# Minibinder contacts with a DUF1415 protein from Simonsiella muelleri

The target was a DUF1415 domain-containing protein from Simonsiella muelleri, and the sequence used may represent one domain of it.

Target sequence: MIDDKLIMNNMEIWLDKAVIGLNLCPFAKAPRVKDQIRIAISHAKHLDGFLEDLDNEIQMLLHTPANELETTLLVHAELFDDFFIFNDMLDIAEAALVDNQAEGIIQIAPFHPKFQFADTEADDITNYTNRSPYPTLHLIREDSIAKATQAFPDAAVIFERNMSVLQEMGQDGWDKMAIPNVSGCPLHKEKP

Starting 63-residue binder: MTKIEKYIKLLEEMGLEFNIRVAKRVKKEKSDRLLAILIKFFIKEYGEEKAEKYLEGYIEKIR

A model of the two together, with the target as the first chain:
């Protein structure tokens, strides 16, 4: 059984070292420093229970001011270890936005330890923009996206920069960061 | 009764409340895609043997 403190710590390592440290999301640092990022951990044993947790997190984000809660990472360490099942679940998650009257207000972005963009090989280093320590739904305010677009009108520049950073770093560079659960390096198997 | 309605009744009879909400959404939306996803989660939770017993005719679509 994976304890919540370990999940929380590993997600924070990933946020600090990868997302912010590689500047993969140039807007993550401010809310991180202001303690406006909620990491919520679901322990639901079934998809229906997870959907209830998602409903609750959507409602919390809708009814909490952005200066108290800018964005939410909803994490489930066990139910979605298969990326393709996780990816299929995203259709249900999008339907939850409609059911909660949050369409056009909240957007959901996926993160997964084995995330894979369409038209890439599984080992393509550029998939690491979305590889998190655990399966995660990122609940994003559309207002936050609008502010980011205003500051960076060409999102393609951010995407292209992120691809370049990861390609220059390579798998070896990524592994040296020691981000939990998304390393291809067997260093943890080299125990004394 | 439709295959999804039979499935919902089965979940109720088995006391398997975890998938009932998702199954009702599938019925409301009449979505073959969402049904296939629900069946994949049923197989993951209960195994293929039990799924084949109750969902004959749908398993071919998701393999």
């Amino acid at each position: 059984m994976i304890d919540d403190k370990l999940i929380m710590n590993n997600m924070e390592i990933w946020l600090d070292k990868a997302v912010i440290g590689l500047n993969l999301c140039p807007f993550a640092k401010a809310p991180r420093v202001k303690d406006q990022i909620r990491i919520a951990i679901s322990h639901a044993k079934h998809l229906d229970g997870f959907l209830e947790d998602l409903d609750n997190e959507i409602q919390m984000l809708l009814h909490t001011p952005a200066n108290e809660l800018e964005t939410t990472l909803l994490v489930h360490a066990e139910l979605f270890d298969d990326f393709f099942i996780f990816n299929d679940m995203l259709d249900i998650a999008e339907a939850a936005l409609v059911d909660n009257q949050a369409e056009g207000i909240i957007q959901i972005a996926p993160f997964h330890p084995k995330f894979q963009f369409a038209d890439t090989e599984a080992d393509d280093i550029t998939n690491y923009t979305n590889r998190s320590p655990y399966p995660t739904l990122h609940l994003i305010r559309e207002d936050s996206i609008a502010k980011a677009t205003q500051a960076f009108p060409d999102a393609a520049v951010i995407f292209e920069r992120n691809m370049s950073v990861l390609q220059e770093m390579g798998q070896d560079g990524w592994d040296k960061m020691a981000i939990p659960n998304v390393s291809g390096c067997p260093l943890h198997k080299e125990k004394p | 009764m439709t295959k999804i309605e039979k499935y919902i009744k089965l979940l109720e009879e088995m006391g398997l409340e975890f998938n009932i909400r998702v199954a009702k959404r599938v019925k409301k939306e009449k979505s073959d895609r969402l049904l296939a996803i629900l069946i994949k989660f049923f197989i993951k939770e209960y195994g293929e043997e039990k799924a084949e017993k109750y969902l004959e005719g749908y398993i071919e679509k998701i393999r």

The site was largely helical, combining hydrophobic target residues (L47, L51, I85, M89, I92 and the loop residue F80) with acidic ones (D48, E52, D55, D88, D91 and D99) and a loop histidine, H46. The binder addressed it with helices 2 and 3. All structures and binding effects described here were computed, not measured. Each step was made on the best design so far, called the parent, and compared with it.

## The H46–D48 edge and the D91 flank

Step 1, F18->R in binder helix 2, was predicted to stabilize the complex greatly. The phenylalanine had rested against target H46. Arginine kept that contact and also reached D48, while binder R21 formed a salt bridge to the same aspartate. A long, positively charged side chain probably suited this acidic edge better than an aromatic ring. The variant became the parent.

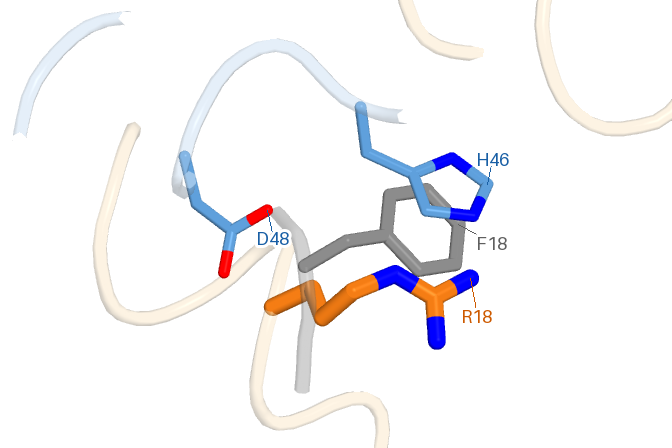
F18->R beside target H46 and D48, with the old side chain in gray, the new one in orange and target residues in blue. These views use one predicted model apiece and draw its polar contacts as dashes; a bond that most other predictions lack is treated as absent in the text.

In step 2, L34->F/I37->G in helix 3 gave a large predicted loss. Binder L34 had lain against target D91, and I37 against D88 and I92, but the variant could not be placed reliably. Glycine removes packing surface and tends to weaken helices, while phenylalanine adds bulk, so either edit could have been responsible.

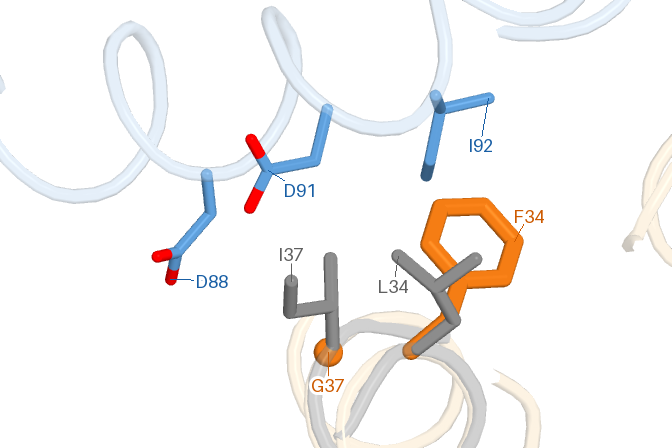
L34->F/I37->G with target D88, D91 and I92.

Step 3 introduced R18->E/R25->N into helix 2, and predicted binding was sharply reduced. In the parent, R18 met target H46 and D48, while R25 touched L51 and paired with D55 and D99. No dependable binding arrangement emerged. Removing both positive charges and adding a negative one plausibly clashed with the acidic surface.

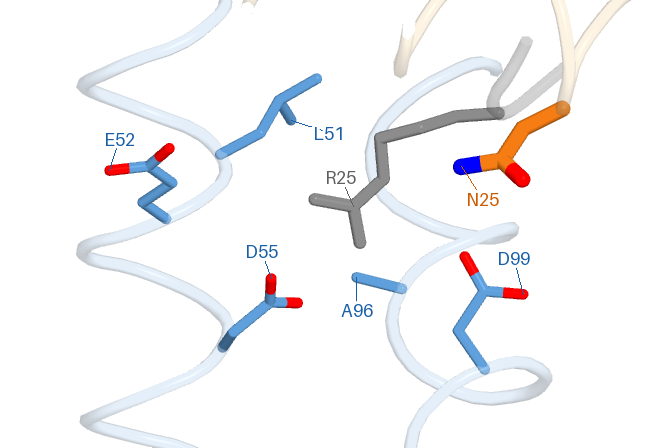
R25->N with target L51, D55 and D99.

R18->T, tested alone in step 4, was strongly disfavored by the calculation. Threonine still touched target D48 but no longer reached H46, and binder R25 lost its contact with L51. A short, neutral, beta-branched residue apparently could not replace the reach and charge of arginine.

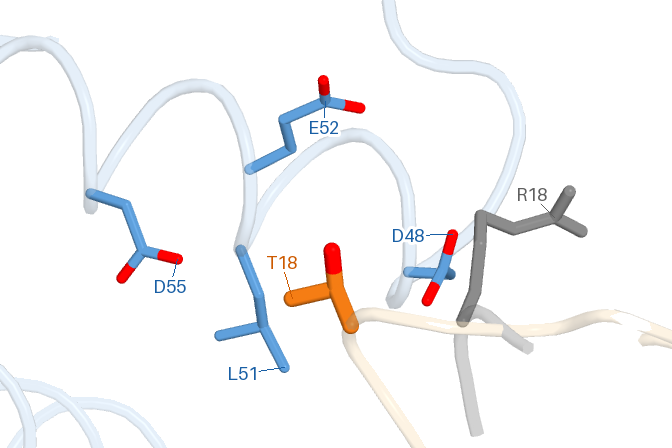
R18->T with target D48, L51, E52 and D55.

## Helix 3 and its neighbours along the I85–I92 surface

Step 5 made L38->K in helix 3, which was predicted to destabilize the complex severely. The leucine had only grazed target I92, yet with lysine the binding mode became uncertain. So slight a contact did not explain the result, although a charge may have been costly near this nonpolar surface or within the binder's own fold.

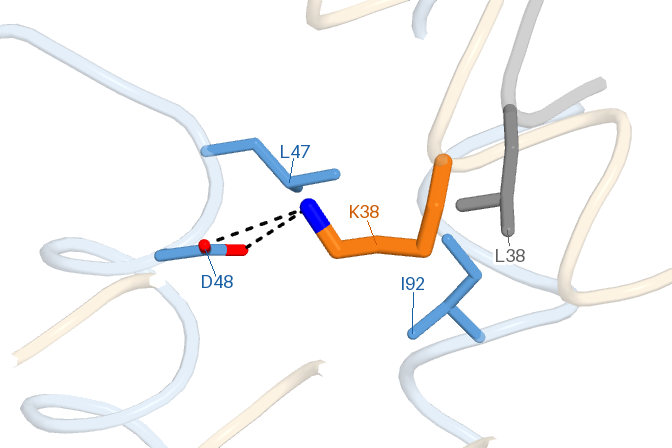
L38->K with target L47, D48 and I92.

For L38->F/F41->Y/K44->H, all in helix 3, step 6 returned a large predicted loss. Binder F38 made fuller contact with target I92, and H44 lay against I85 as the lysine had. However, F41 had nestled among L47, F80, I85, M89 and I92, whereas tyrosine retained only L47 and I85. Binder R21 gained packing against D48, and E45 lost its packing against H46. A hydroxyl in the hydrophobic pocket was a plausible cause, though it was not tested alone.

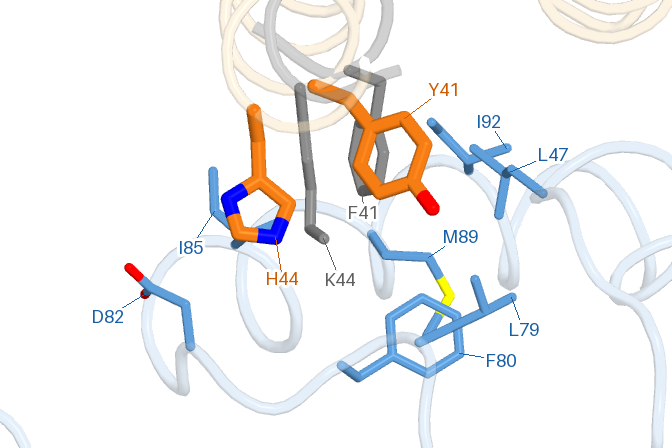
F41->Y/K44->H with target L47, F80, I85, M89 and I92.

With R33->Y in helix 3 (step 7), predicted binding was essentially unchanged. The salt bridge to target D91 gave way to a hydrogen bond and packing against the same residue. Elsewhere, binder K27 gained contacts with V98 and D99, and L38 settled against I92. A neutral hydrogen-bond donor thus seemed an adequate partner for D91, but the parent was retained.

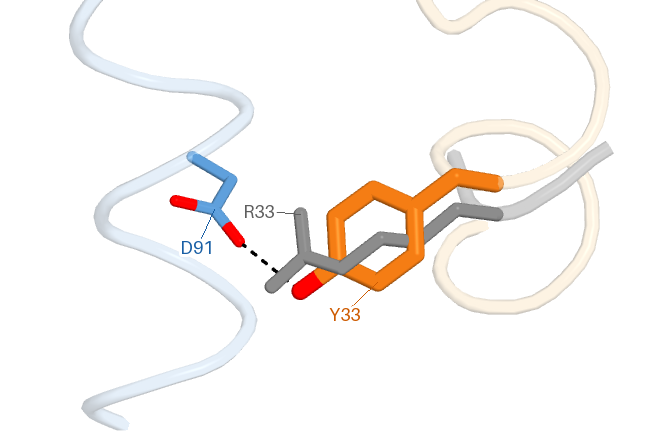
R33->Y with target D91.

Step 8 combined R18->K in helix 2 with K40->L in helix 3 and was about neutral in the calculation. Lysine 18 preserved the contacts with target H46 and D48, consistent with a preference for a long cation there. Leucine 40 only brushed D88, giving up a salt bridge that therefore appeared dispensable. Binder R25 also lost its pairing with D99, while R21 gained packing against D48. Neither edit was kept.

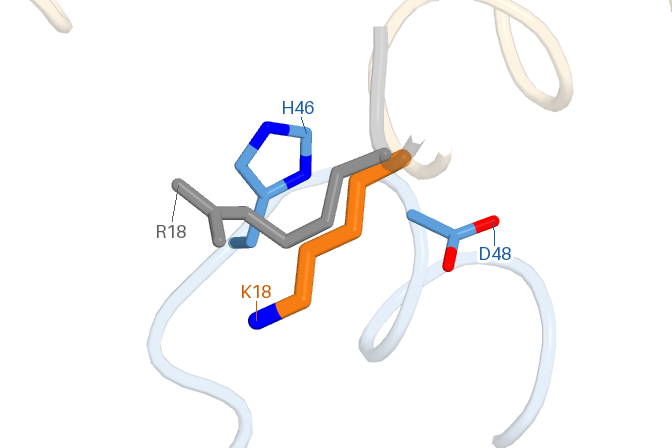
R18->K with target H46 and D48.

In step 9, R18->K/I37->R greatly reduced predicted binding. The parent's contacts from R18 to target H46 and D48, and from I37 to D88 and I92, had no reliably modelled counterpart. Because lysine 18 had been tolerated in step 8, arginine 37 was the likelier cause. Despite the nearby aspartates, this position probably needed a nonpolar group against I92.

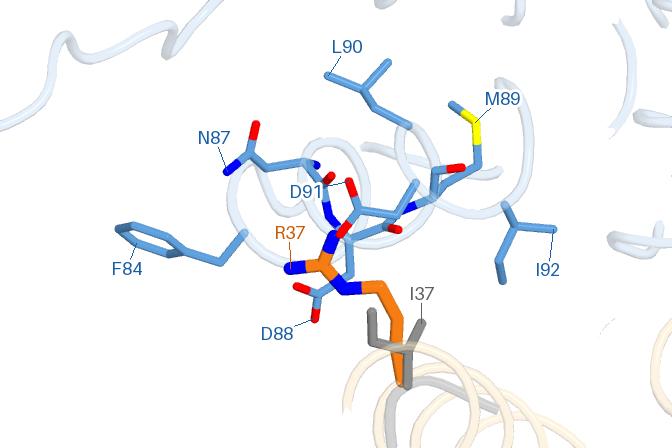
I37->R with target D88, D91 and I92.

The calculation strongly disfavored K40->Y/F41->M in step 10. Binder K40 had paired with target D88 and F41 had filled the hydrophobic pocket, but the variant found no well-defined position. Since the K40 salt bridge had seemed expendable, suspicion fell on flexible methionine as a substitute for a flat, rigid ring, though the bulk of tyrosine 40 could not be excluded.

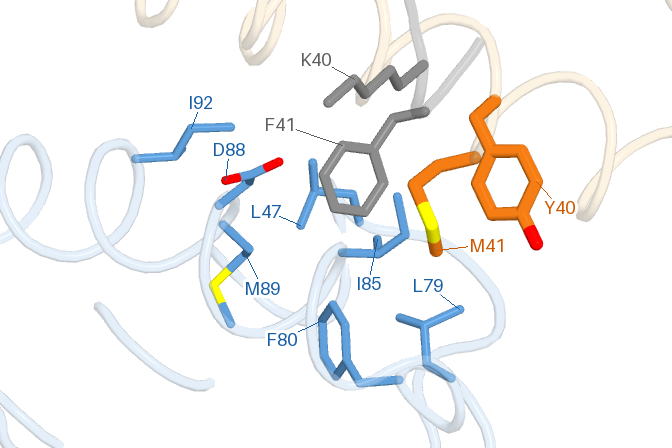
K40->Y/F41->M with target L47, F80, I85, D88 and M89.

Step 11, R21->L/F41->A, was predicted to destabilize the complex markedly. The edits removed the helix 2 salt bridge from R21 to target D48 and nearly all of the side chain that had occupied the pocket, leaving no credible docking geometry. Alanine would be expected to leave a cavity, but the electrostatic and packing effects could not be separated.

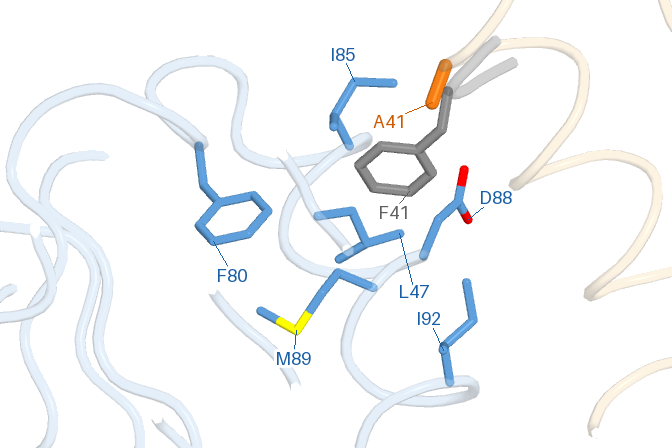
F41->A with target L47, F80, I85, M89 and I92.

R18->E/I37->F in step 12 led to a large predicted loss. Neither the contacts of position 18 with target H46 and D48 nor those of position 37 with D88 and I92 could be assigned in the poorly determined complex. Glutamate may have been repelled by D48, and phenylalanine may have been too large for the space isoleucine had occupied.

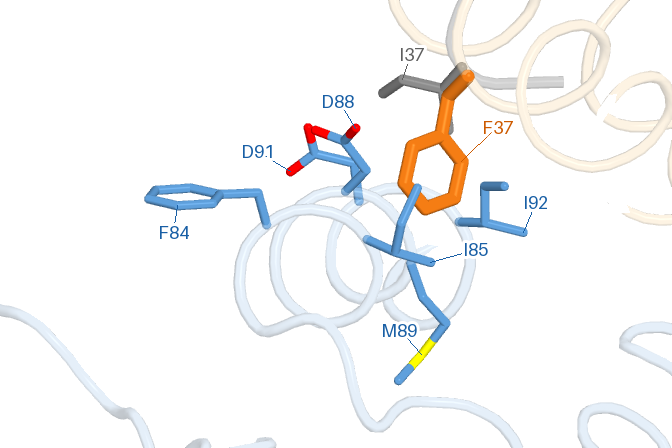
I37->F with target I85, D88, D91 and I92.

## The periphery and the pocket around F80

In step 13, K9->E/I20->A/K30->G was favored by the calculation. These binder positions lay in helix 1, helix 2 and a loop, respectively, and none touched the target consistently before or after. Contacts therefore did not explain the gain. An effect on the binder's own conformation was possible, as glycine often suits turns and alanine suits helices. All three edits entered the parent.

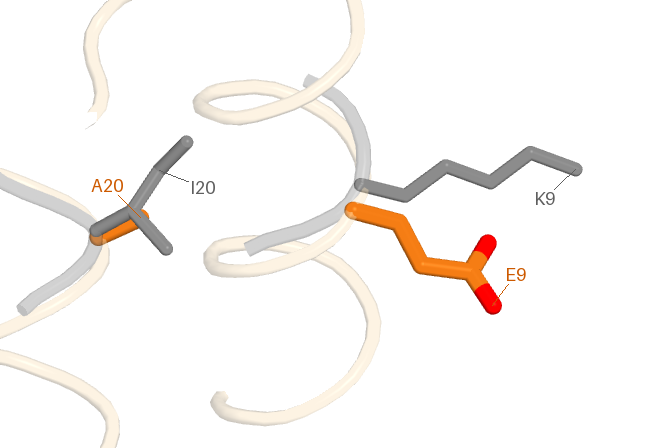
K9->E/I20->A, with no target residue near enough to be shown.

Step 14 tested L34->Q/F41->L in helix 3, and predicted binding fell steeply. Binder L34 had contacted target D91, while F41 now touched D88 as well as the hydrophobic pocket. The variant's placement was unresolved. Leucine is nonpolar but smaller than phenylalanine and lacks its flat face, and polar glutamine 34 may also have contributed.

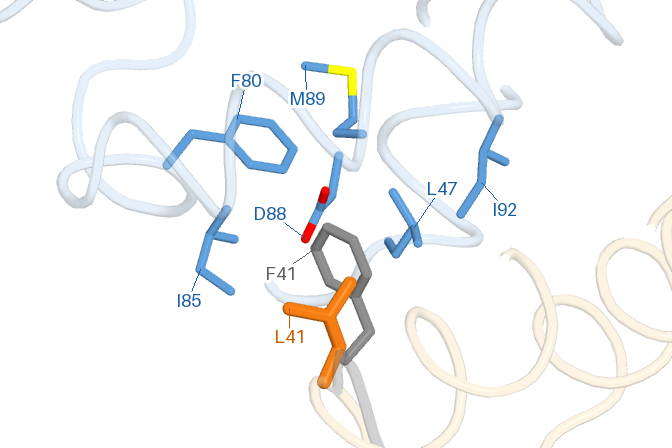
F41->L with target L47, F80, I85, M89 and I92.

M14->N/V26->N/E29->F, in step 15, was predicted to destabilize the complex. Position 14 in helix 1 remained clear of the target. In helix 2, valine 26 had rested on target I92, whereas asparagine only skimmed I92 and A95. F29 made new contacts with A95, V98 and D99, and binder K28 replaced R25 as the salt-bridge partner of D99, while F41 lost touch with D88. The added contacts brought no net benefit, perhaps because asparagine is a poor helix former and was placed beside a nonpolar patch.

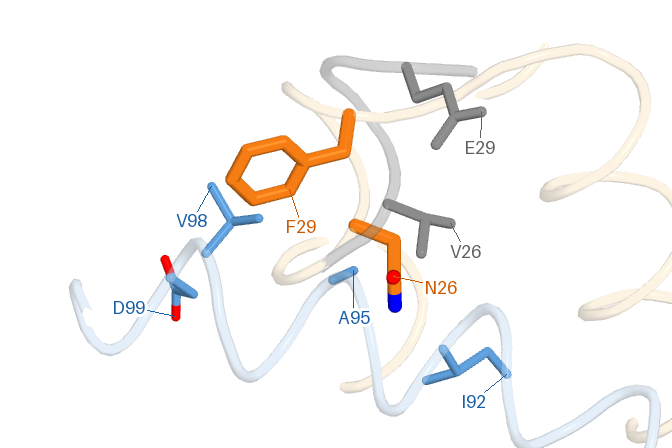
V26->N/E29->F with target I92, A95, V98 and D99.

Step 16 applied L38->G/E45->L to helix 3 and produced a large predicted loss. Binder L38 had made only marginal contact with target I92, but E45 had both packed against H46 and hydrogen-bonded to it. No trustworthy complex was obtained. Leucine cannot supply that side-chain hydrogen bond, and glycine may have loosened the helix.

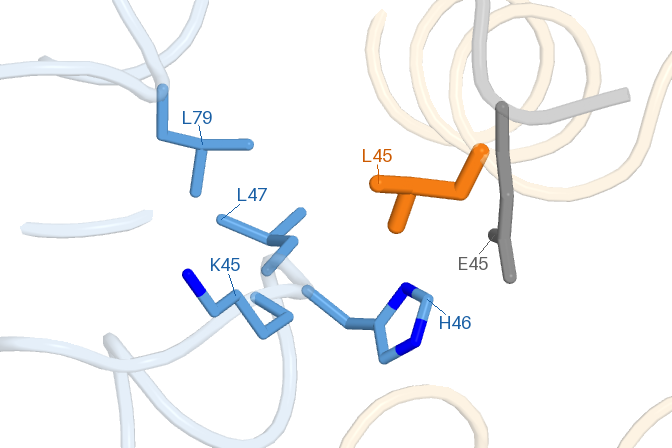
E45->L with target K45, H46 and L47.

With V26->A/Y54->F in step 17, predicted binding was improved. Position 26 in helix 2 gave up its contact with target I92, and position 54 in helix 4 made no persistent target contact in either form. The binder shifted, bringing L16 against D48 and letting E17 and R18 form backbone hydrogen bonds with it. In exchange, R18 left H46, R21 left D48 and V22 left L47. The smaller alanine may have allowed helix 2 to reseat, but neither edit was isolated. Both were kept.

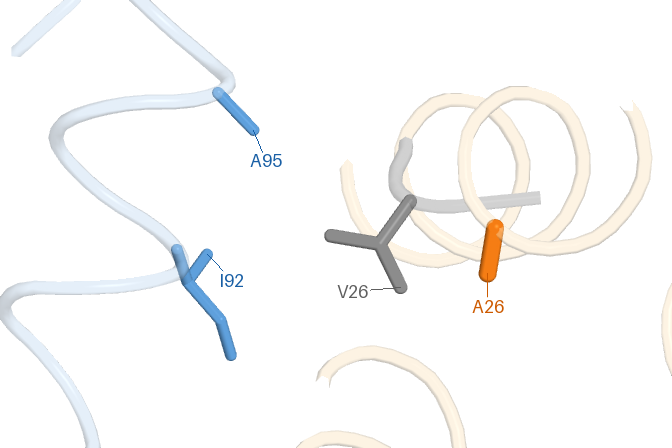
V26->A with target I92 and A95.

## The interface as a whole

The best design came from step 17 and carried K9->E/F18->R/I20->A/V26->A/K30->G/Y54->F. Its interface was modelled with confidence, and it showed a large predicted gain over the start.

Final binder sequence: MTKIEKYIELLEEMGLERNARVAKRAKKEGSDRLLAILIKFFIKEYGEEKAEKFLEGYIEKIR

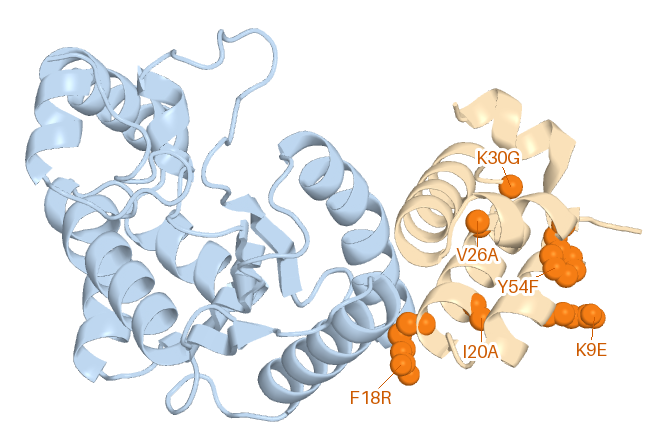
The final complex, with the target in pale blue, the binder in pale orange and side chains that differ from the start as orange spheres.

The predictions favored a hydrophobic anchor flanked by positive charge. Binder F41 filled the pocket formed by target L47, F80, I85, M89 and I92. Every variant replacing it was strongly disfavored, although each carried other edits. Beside it, medium-sized aliphatic residues were preferred at L34, I37 and L38, near I92.

On helix 2, the calculation favored a long, basic side chain at position 18. In the final model, R18 paired with target D48 and E52, R21 with D55 and D99, and R25 with D99. The backbone of binder residues 17–19 also hydrogen-bonded to D48, an acidic side chain well suited to the start of a helix. At the pocket's edge, binder E45 lay against H46 and hydrogen-bonded to the backbone of L47. The salt bridges from R33 to D91 and K40 to D88 appeared more replaceable, and alanine at position 26 was compatible with the best arrangement.

The predictions argued against a short or acidic residue at 18, a positive charge at 37 or 38, glycine at those same positions, and any substitution of the F41 ring. Only the losses for R18->T and L38->K were established by single edits, and the other cautions were inferred from combined ones.